Engineer: The target is tail tubular protein A from Kiloniella, and the binder is a nanobody.

Target sequence: MSSKVEICRDALQILGDKSIVSLEDSSKEARQCKIAYPRAVETVLRAYPWSCAIRRVKLAVSAEASAFGEWKRYRRPVDDIQVLPITTTGEANGLPVTYQLEGRYILCHQDAPLYYRYISSEVEPSDMPPDLRRVVAAQLAVRLAEVLTGSQTKLNMALGLYRNDLALAKASDMMEDGVSNIVPSSWVEARN

Starting nanobody: QVQLVETGGGLVQPGGSLRLSCTASGFTISSRVMNWVRQAPGKGLEWLSGISNFMGKTYYADSVKGRFTISRDNAKNTLYLQMNSLQPDDTAVYFCARTSTDSGGDVKYYWGQGTQVTVSS

Modelled complex:
């Protein structure tokens, strides 16, 4: 099974650095991976609306009142790392809802429930397709390159790998989405 | 099997304090966003606090900010809610909650049985 440790080991291997057995090891490598891993995951998850990271939820109006009487406040879930376009139905091709972001709140005129889509931080390695795990490992290698190697050459190599793997993973994800999503109600439009 | 067991509720006088515990099994608590919610008699669920799976950042509803503190002990796989300055309107059943996502991306919650907190003189 894929795990956080395995992604960290892959990143260290990309850099040609010492490996780890556990993130609780007392080594520099383990400590740096532990610090960098969540940041690397967030960077990758924010780069594209990955199918495995999209969440849908109905939000109730927050009891914490808006200063502006017409505006309704909706609290973003704790795991929310990126707001996706909001529509009246929650479908990506639905009618847009105009909104503003203020901290952890979404302000808009739309009545509850707010049909809300977002990118979640709650994506375990086992929930990621292999292509995405490689992207995370490459991004982690980018973040670790300076502190673990001090090598501009290794940093540049990790960046190149990251960009290549990201492009491939996006292409793979788009193909799966197109097939699984097609034509529920407007297949001609969903093809794109 | 995901299980969440809340303990630590009880009767307390106004101004008092309680510490709630939520022991998790079937998953690693630090890998998930964890929440505390409550349900007062005859009312809906009210979200109180959450702790992120990234960096362990904490979030609070305005109604409890400054009085309640969420924390976790990863070694014991346990979530905590320290509740200070309790008032009668804090009387409720308190639940810890974890999110789950179905195959379509819809967010659902796993809940414990809850623990009763009663604040009265």
């Amino acid at each position: 099974m894929s795990s956080k440790v395995e992604i960290c080991r892959d990143a260290l291997q990309i850099l040609g650095d010492k490996s780890i057995v556990s993130l609780e090891d007392s080594s520099k490598e383990a400590r740096q991976c532990k610090i960098a891993y969540p940041r690397a995951v967030e960077t990758v998850l924010r780069a594209y609306p990955w199918s495995c990271a999209i969440r849908r939820v109905k939000l109730a109006v927050s009891a914490e009142a808006s200063a502006f009487g017409e505006w309704k406040r909706y609290r973003r879930p704790v795991d929310d790392i990126q707001v996706l376009p909001i529509t009246t139905t929650g479908e990506a091709n639905g009618l847009p809802v105009t909104y503003q972001l203020e901290g952890r709140y979404i302000l808009c005129h739309q009545d509850a429930p707010l049909y809300y889509r977002y990118i979640s931080s709650e994506v375990e390695p086992s929930d990621m397709p292999p292509d995405l795990r490689r992207v995370v490992a490459a991004q982690l290698a980018v973040r670790l390159a300076e502190v673990l190697t001090g090598s501009q050459t290794k940093l540049n190599m990790a960046l190149g790998l990251y960009r290549n793997d990201l492009a491939l993973a996006k292409a793979s994800d788009m193909m799966e989405d197109g097939v699984s999503n097609i034509v529920p109600s407007s297949w001609v439009e969903a093809r794109n | 099997q995901v299980q969440l067991v809340e303990t630590g509720g009880g009767l307390v006088q106004p101004g008092g304090s309680l510490r709630l515990s939520c022991t998790a099994s079937g998953f690693t608590i630090s890998s998930r966003v964890m929440n505390w919610v409550r349900q007062a008699p005859g009312k809906g669920l009210e979200w109180l606090s959450g702790i992120s799976n990234f960096m362990g950042k904490t979030y609070y509803a305005d109604s409890v900010k400054g009085r309640f503190t969420i924390s976790r002990d990863n070694a014991k796989n346990t979530l905590y809610l320290q509740m200070n300055s309790l008032q009668p309107d804090d009387t409720a059943v308190y639940f810890c909650a974890r999110t789950s996502t179905d195959s379509g991306g819809d967010v659902k919650y796993y809940w414990g049985q809850g623990t009763q907190v009663t604040v009265s003189s």

What is the site like?

Analyst: It spans helix, strand and loop residues, mixing charged side chains with small nonpolar patches. All structures and outcomes here are computed, and none is confirmed by experiment. Numbering is sequential along each chain and follows no antibody scheme.

Engineer: The first trial is R32Y, in the nanobody's CDR1. How does it fare?

Analyst: It is predicted to bind far worse than the start. Arg32 only grazes target Glu122, but with tyrosine the nanobody cannot be placed reliably. Losing a positive charge beside an acidic residue may be the cause.

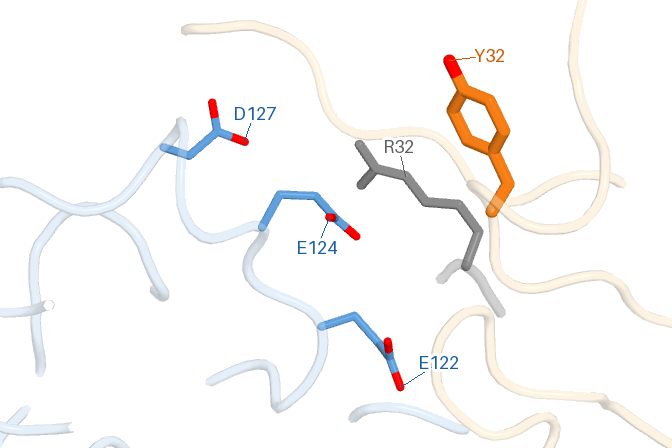
R32Y is shown with the old side chain gray, the new one orange, and target Glu122, Glu124 and Asp127 blue. In every panel, a dashed line is a polar contact in that particular model; a bond that most other predictions lack is treated as absent in the text.

Engineer: What about T99Y, in CDR3?

Analyst: The modelled interface deteriorates sharply. Thr99 hydrogen-bonds to target Glu122, whereas the variant has no dependable binding mode. A long aromatic side chain probably cannot fit where the short hydroxyl group serves.

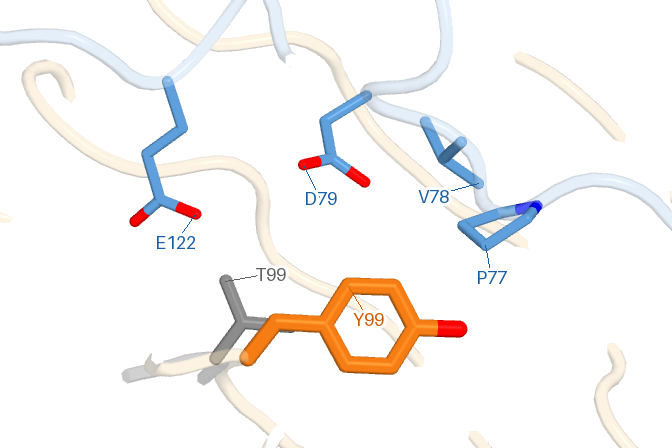
T99Y is shown with target Pro77, Val78, Asp79 and Glu122.

Engineer: And V33H in CDR1, together with Y59W in CDR2?

Analyst: The pair is far inferior by the score. Val33 rests against target Val78, Asp79 and Glu122, and Tyr59 against target Val78 and Arg104. Enlarging both leaves the docking uncertain, perhaps through crowding around Val78, though neither substitution can be blamed individually.

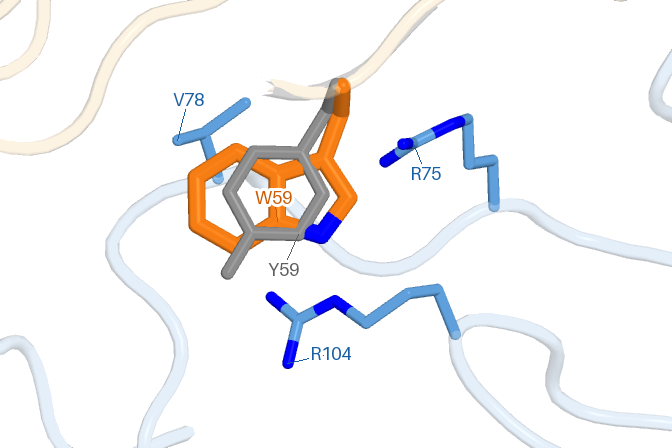
Y59W is laid onto the earlier design's pose, beside target Arg75, Val78 and Arg104.

Engineer: What does F54Y do in CDR2?

Analyst: Predicted affinity is essentially unchanged, so the start remains the running best. Phe54 lies against target Pro38, Val41, Glu42 and Ser121. Tyrosine keeps Pro38 and adds a hydrogen bond to target Glu124, apparently an even trade for the lost packing.

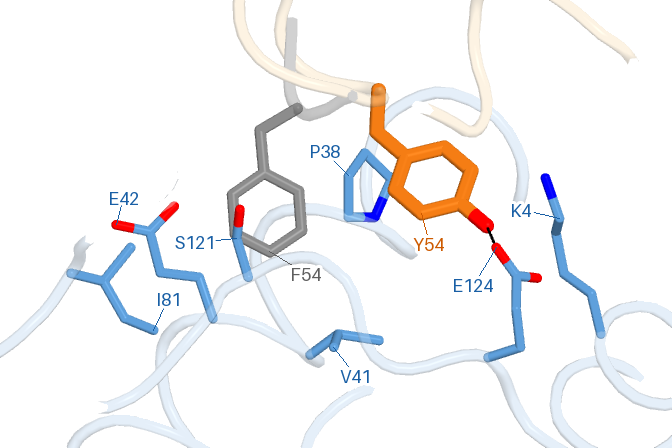
F54Y is shown with target residues including Pro38, Val41, Glu42, Ser121 and Glu124.

Engineer: Suppose F54T is combined with S31Y in CDR1.

Analyst: That is predicted to diminish binding. Ser31 only brushes target Glu124, while Phe54 covers the target's helix, and the variant yields no trustworthy placement. Threonine may cover too little, or tyrosine may be too bulky; this trial cannot separate the two.

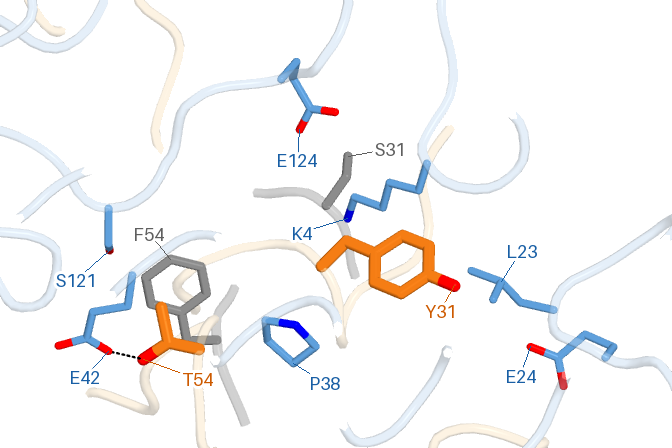
F54T and S31Y are shown with target residues including Lys4, Pro38, Glu42 and Glu124.

Engineer: How does G105E in CDR3 compare?

Analyst: Predicted affinity is much lower. Gly105 forms a backbone-to-backbone hydrogen bond with Arg56 on a target strand. Glutamate might seem a match for arginine, yet no clear binding geometry emerges. The backbone pairing may depend on glycine's small size or flexibility.

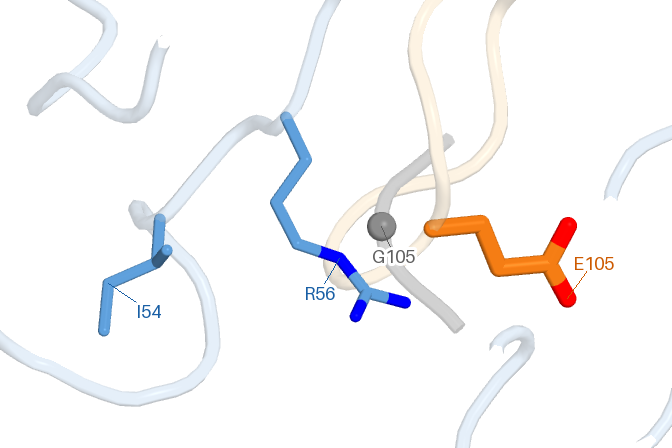
G105E is shown with target Ile54 and Arg56.

Engineer: What happens with N35F, in CDR1?

Analyst: It is far inferior by the score. Asn35 has only marginal contact with target Val78, and phenylalanine leaves the complex poorly defined. A light contact need not mean there is room for a ring.

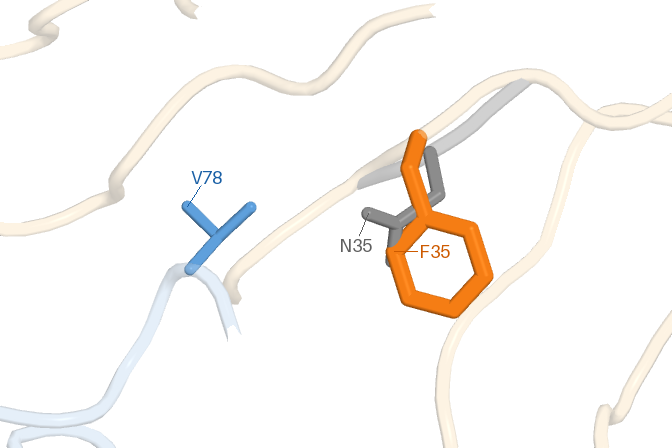
N35F is laid onto the earlier design's pose, beside target Val78.

Engineer: And T101D, in CDR3?

Analyst: The variant is predicted to bind much worse. Thr101 leans on target Arg55 and hydrogen-bonds to it. Aspartate could in principle make a salt bridge, but the placement becomes unreliable. The cost of burying a charge, or repulsion from nearby target acids, might be responsible.

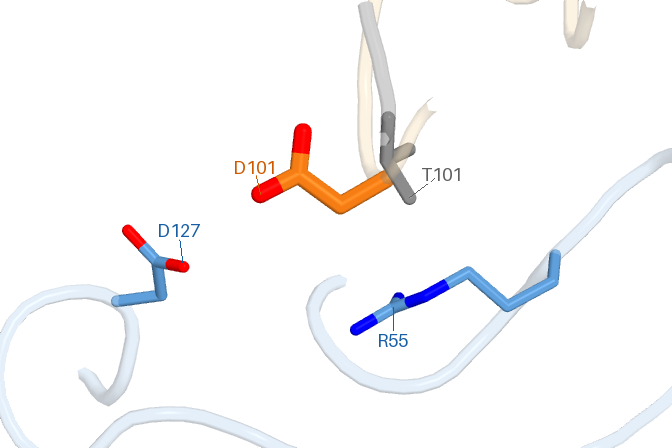
T101D is shown with target Arg55 and Asp127.

Engineer: What about T101S at the same position?

Analyst: It is about level by the score and is not carried forward. Serine keeps both the hydrogen bond and the packing with target Arg55, suggesting that threonine's methyl group is dispensable. Binder Arg32 also gains a salt bridge to target Glu122, with no net benefit.

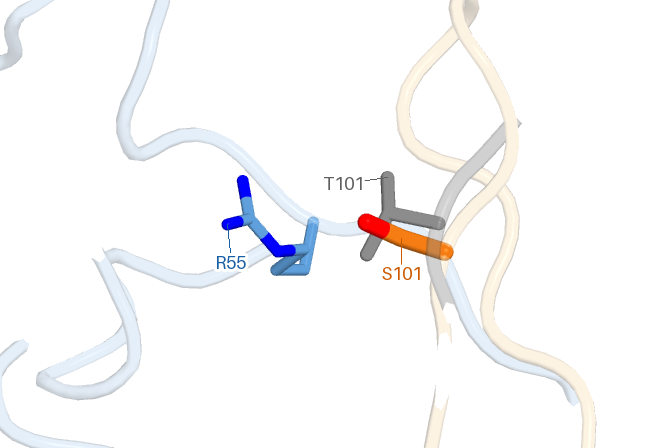
T101S is shown with target Arg55.

Engineer: How does S52W in CDR2 do?

Analyst: The modelled interface deteriorates severely. Ser52 scarcely reaches target Val78, and with tryptophan there is no credible docked arrangement. As at position 35, a large ring probably cannot be accommodated near this target loop.

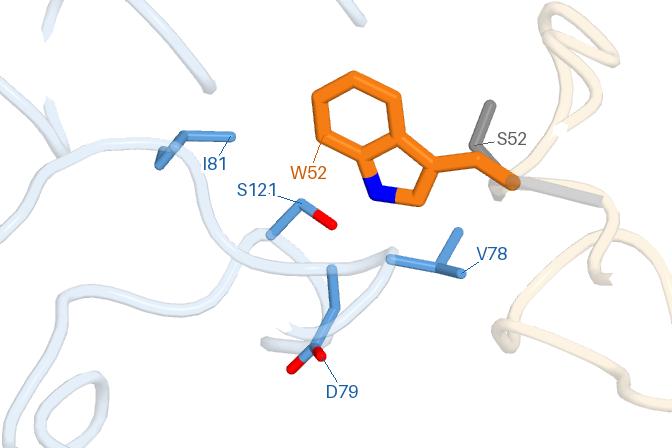
S52W is laid onto the earlier design's pose, beside target Val78, Asp79, Ile81 and Ser121.

Engineer: What does F54L do?

Analyst: Predicted affinity is much higher, and this becomes the running best. Leucine touches the same target residues as phenylalanine: Pro38, Val41, Glu42 and Ser121. Binder Arg32 gains its salt bridge to target Glu122, but that also occurs with T101S, so the contacts alone do not explain the gain. A branched aliphatic side chain may fit the helix surface more snugly than a flat ring.

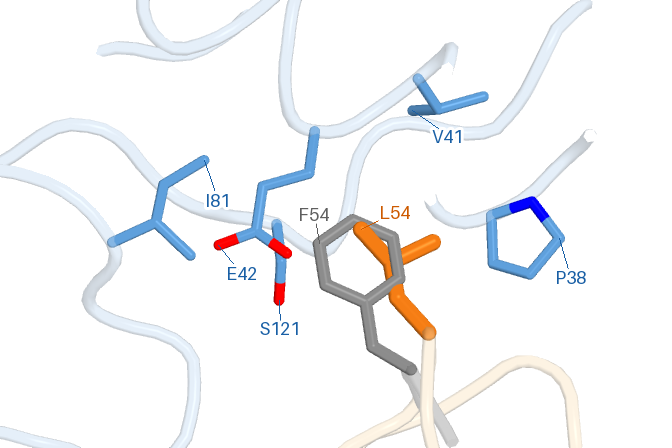
F54L is shown with target Pro38, Val41, Glu42, Ile81 and Ser121.

Engineer: With Leu54 in place, how does R32Y fare?

Analyst: It is predicted to bind worse than the running best. Tyrosine still lies against target Glu122 but cannot replace arginine's salt bridge. Both trials of this substitution point to a preference for positive charge here.

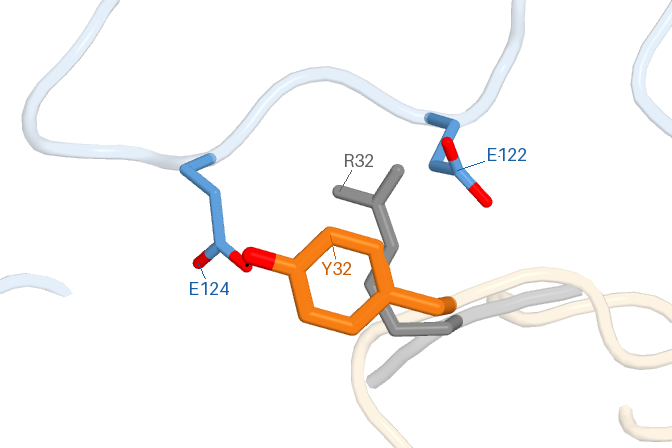
R32Y is shown with target Glu122 and Glu124.

Engineer: And Y59T, in CDR2?

Analyst: That is predicted to diminish binding greatly. Tyr59 spans target Val78 and Arg104, while threonine reaches only Val78. The ring probably supplies the length and flat surface needed to lie against the arginine.

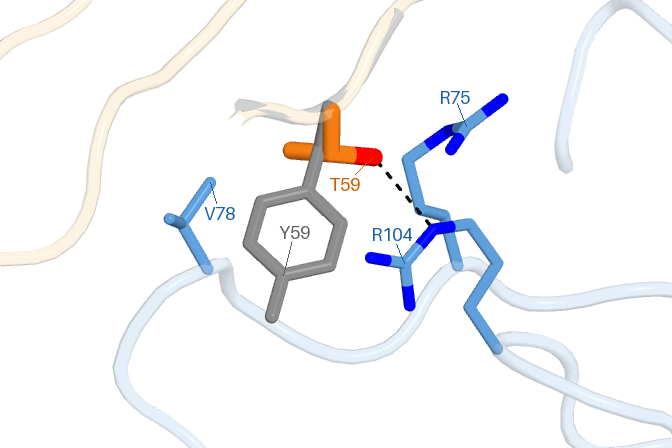
Y59T is shown with target Arg75, Val78 and Arg104.

Engineer: What about G104R and D106N together, in the nanobody's CDR3?

Analyst: The modelled interface improves, and both join the running best. Gly104's backbone hydrogen bond to target Arg56 gives way to a glancing contact from the new arginine. Asp106's salt bridge to Arg56 becomes a hydrogen bond from asparagine, and binder Arg32 loses its packing against target Glu122. These apparent losses do not explain the result, and neither substitution can be credited alone.

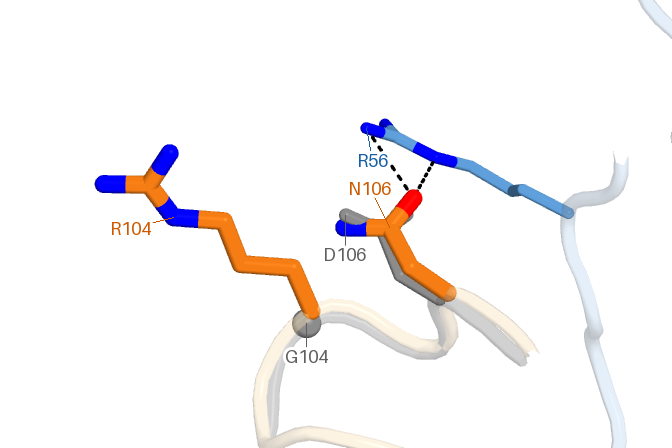
G104R and D106N are shown with target Arg56.

Engineer: How does S31F in CDR1 compare?

Analyst: It is far inferior by the score. Serine's faint contact with target Glu124 is replaced by phenylalanine lying against target Lys4, and binder Arg32 gains a salt bridge to Glu124. The added contacts do not account for the drop, though both variants with an aromatic residue at position 31 fare poorly.

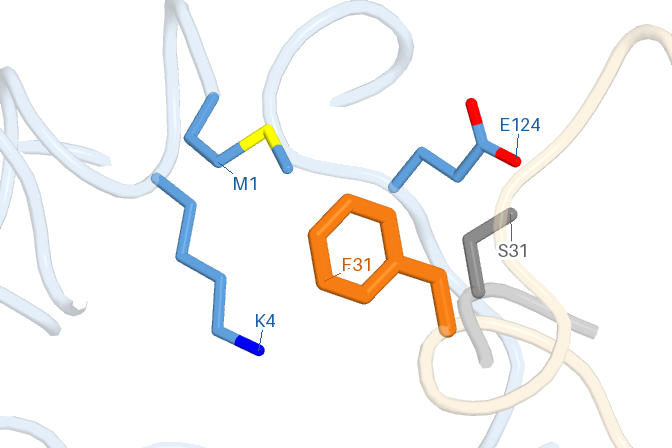
S31F is shown with target Met1, Lys4 and Glu124.

Engineer: What happens with V107W, in CDR3?

Analyst: Predicted affinity is lower. Val107 sits against target Arg55 and Val57 and pairs its backbone with that of Arg56. Tryptophan touches target Val57 and Pro77 instead, and the nanobody shifts. The backbone bonds from binder positions 105 and 107 disappear, as do Thr99's hydrogen bond and Asn53's packing with target Glu122. The bulk seems to pry CDR3 off the strand.

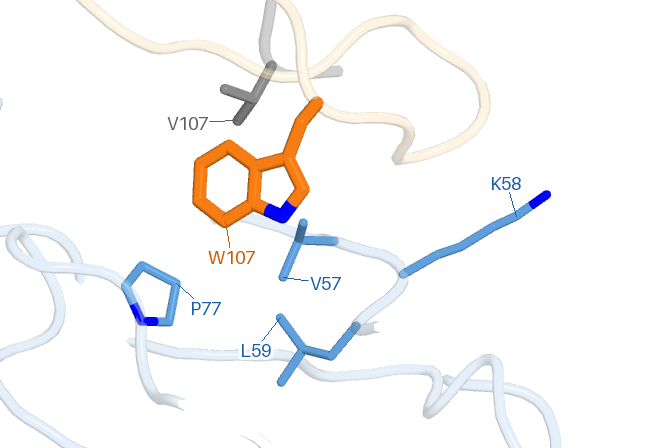
V107W is shown with the old binder laid onto the new pose, beside target Val57, Lys58, Leu59 and Pro77.

Engineer: And V33A, in CDR1?

Analyst: It is predicted to boost binding and becomes the running best. Alanine keeps the packing with target Val78 and Asp79 and the backbone hydrogen bond to Glu122. It gives up packing against Glu122, and the nanobody's framework Trp47 loses contact with Val78. The smaller side chain may ease a tight fit, although the contacts do not establish that.

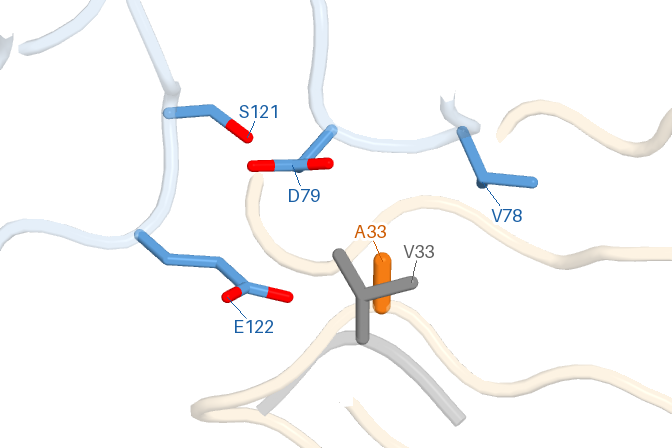
V33A is shown with target Val78, Asp79, Ser121 and Glu122.

Engineer: Which design is best overall?

Analyst: The one carrying V33A, F54L, G104R and D106N. It is predicted to bind far better than the start, and its interface is modelled with confidence.

Final nanobody: QVQLVETGGGLVQPGGSLRLSCTASGFTISSRAMNWVRQAPGKGLEWLSGISNLMGKTYYADSVKGRFTISRDNAKNTLYLQMNSLQPDDTAVYFCARTSTDSRGNVKYYWGQGTQVTVSS

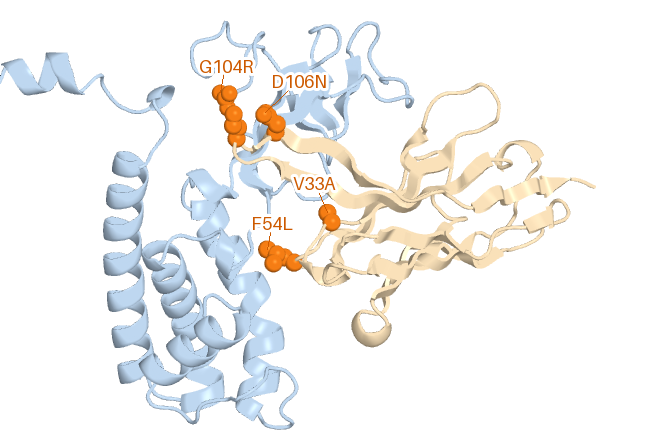
The final complex is shown with the target pale blue, the binder pale orange, and side chains that differ from the start as orange spheres.

Engineer: So what does this target want from a binder?

Analyst: At the target's helix, the predictions favor nonpolar cover: leucine at binder position 54 over Pro38, Val41 and Glu42, with Met55 against Pro38 and Arg39. Around target Val78, they favor alanine at 33, compact residues at 35 and 52, and a tyrosine at 59 that also reaches target Arg104.

The target's Ser121 and Glu122 are met by polar partners, with a salt bridge from binder Arg32 and hydrogen bonds from Asn53, Thr99 and the backbone of Ala33. Along the target's strand, binder Gly105 and Val107 pair with the backbone of Arg56, and threonine or serine at 101 suits Arg55. Arginine at 104 and asparagine at 106 are supported only as a pair.

The predictions disfavor large aromatics at 31, 32, 35, 52, 99 and 107, threonine at 59, and acids at 101 or 105, even beside target arginines. Overall, they favor a close fit and intact backbone pairing over added bulk or simple charge matching.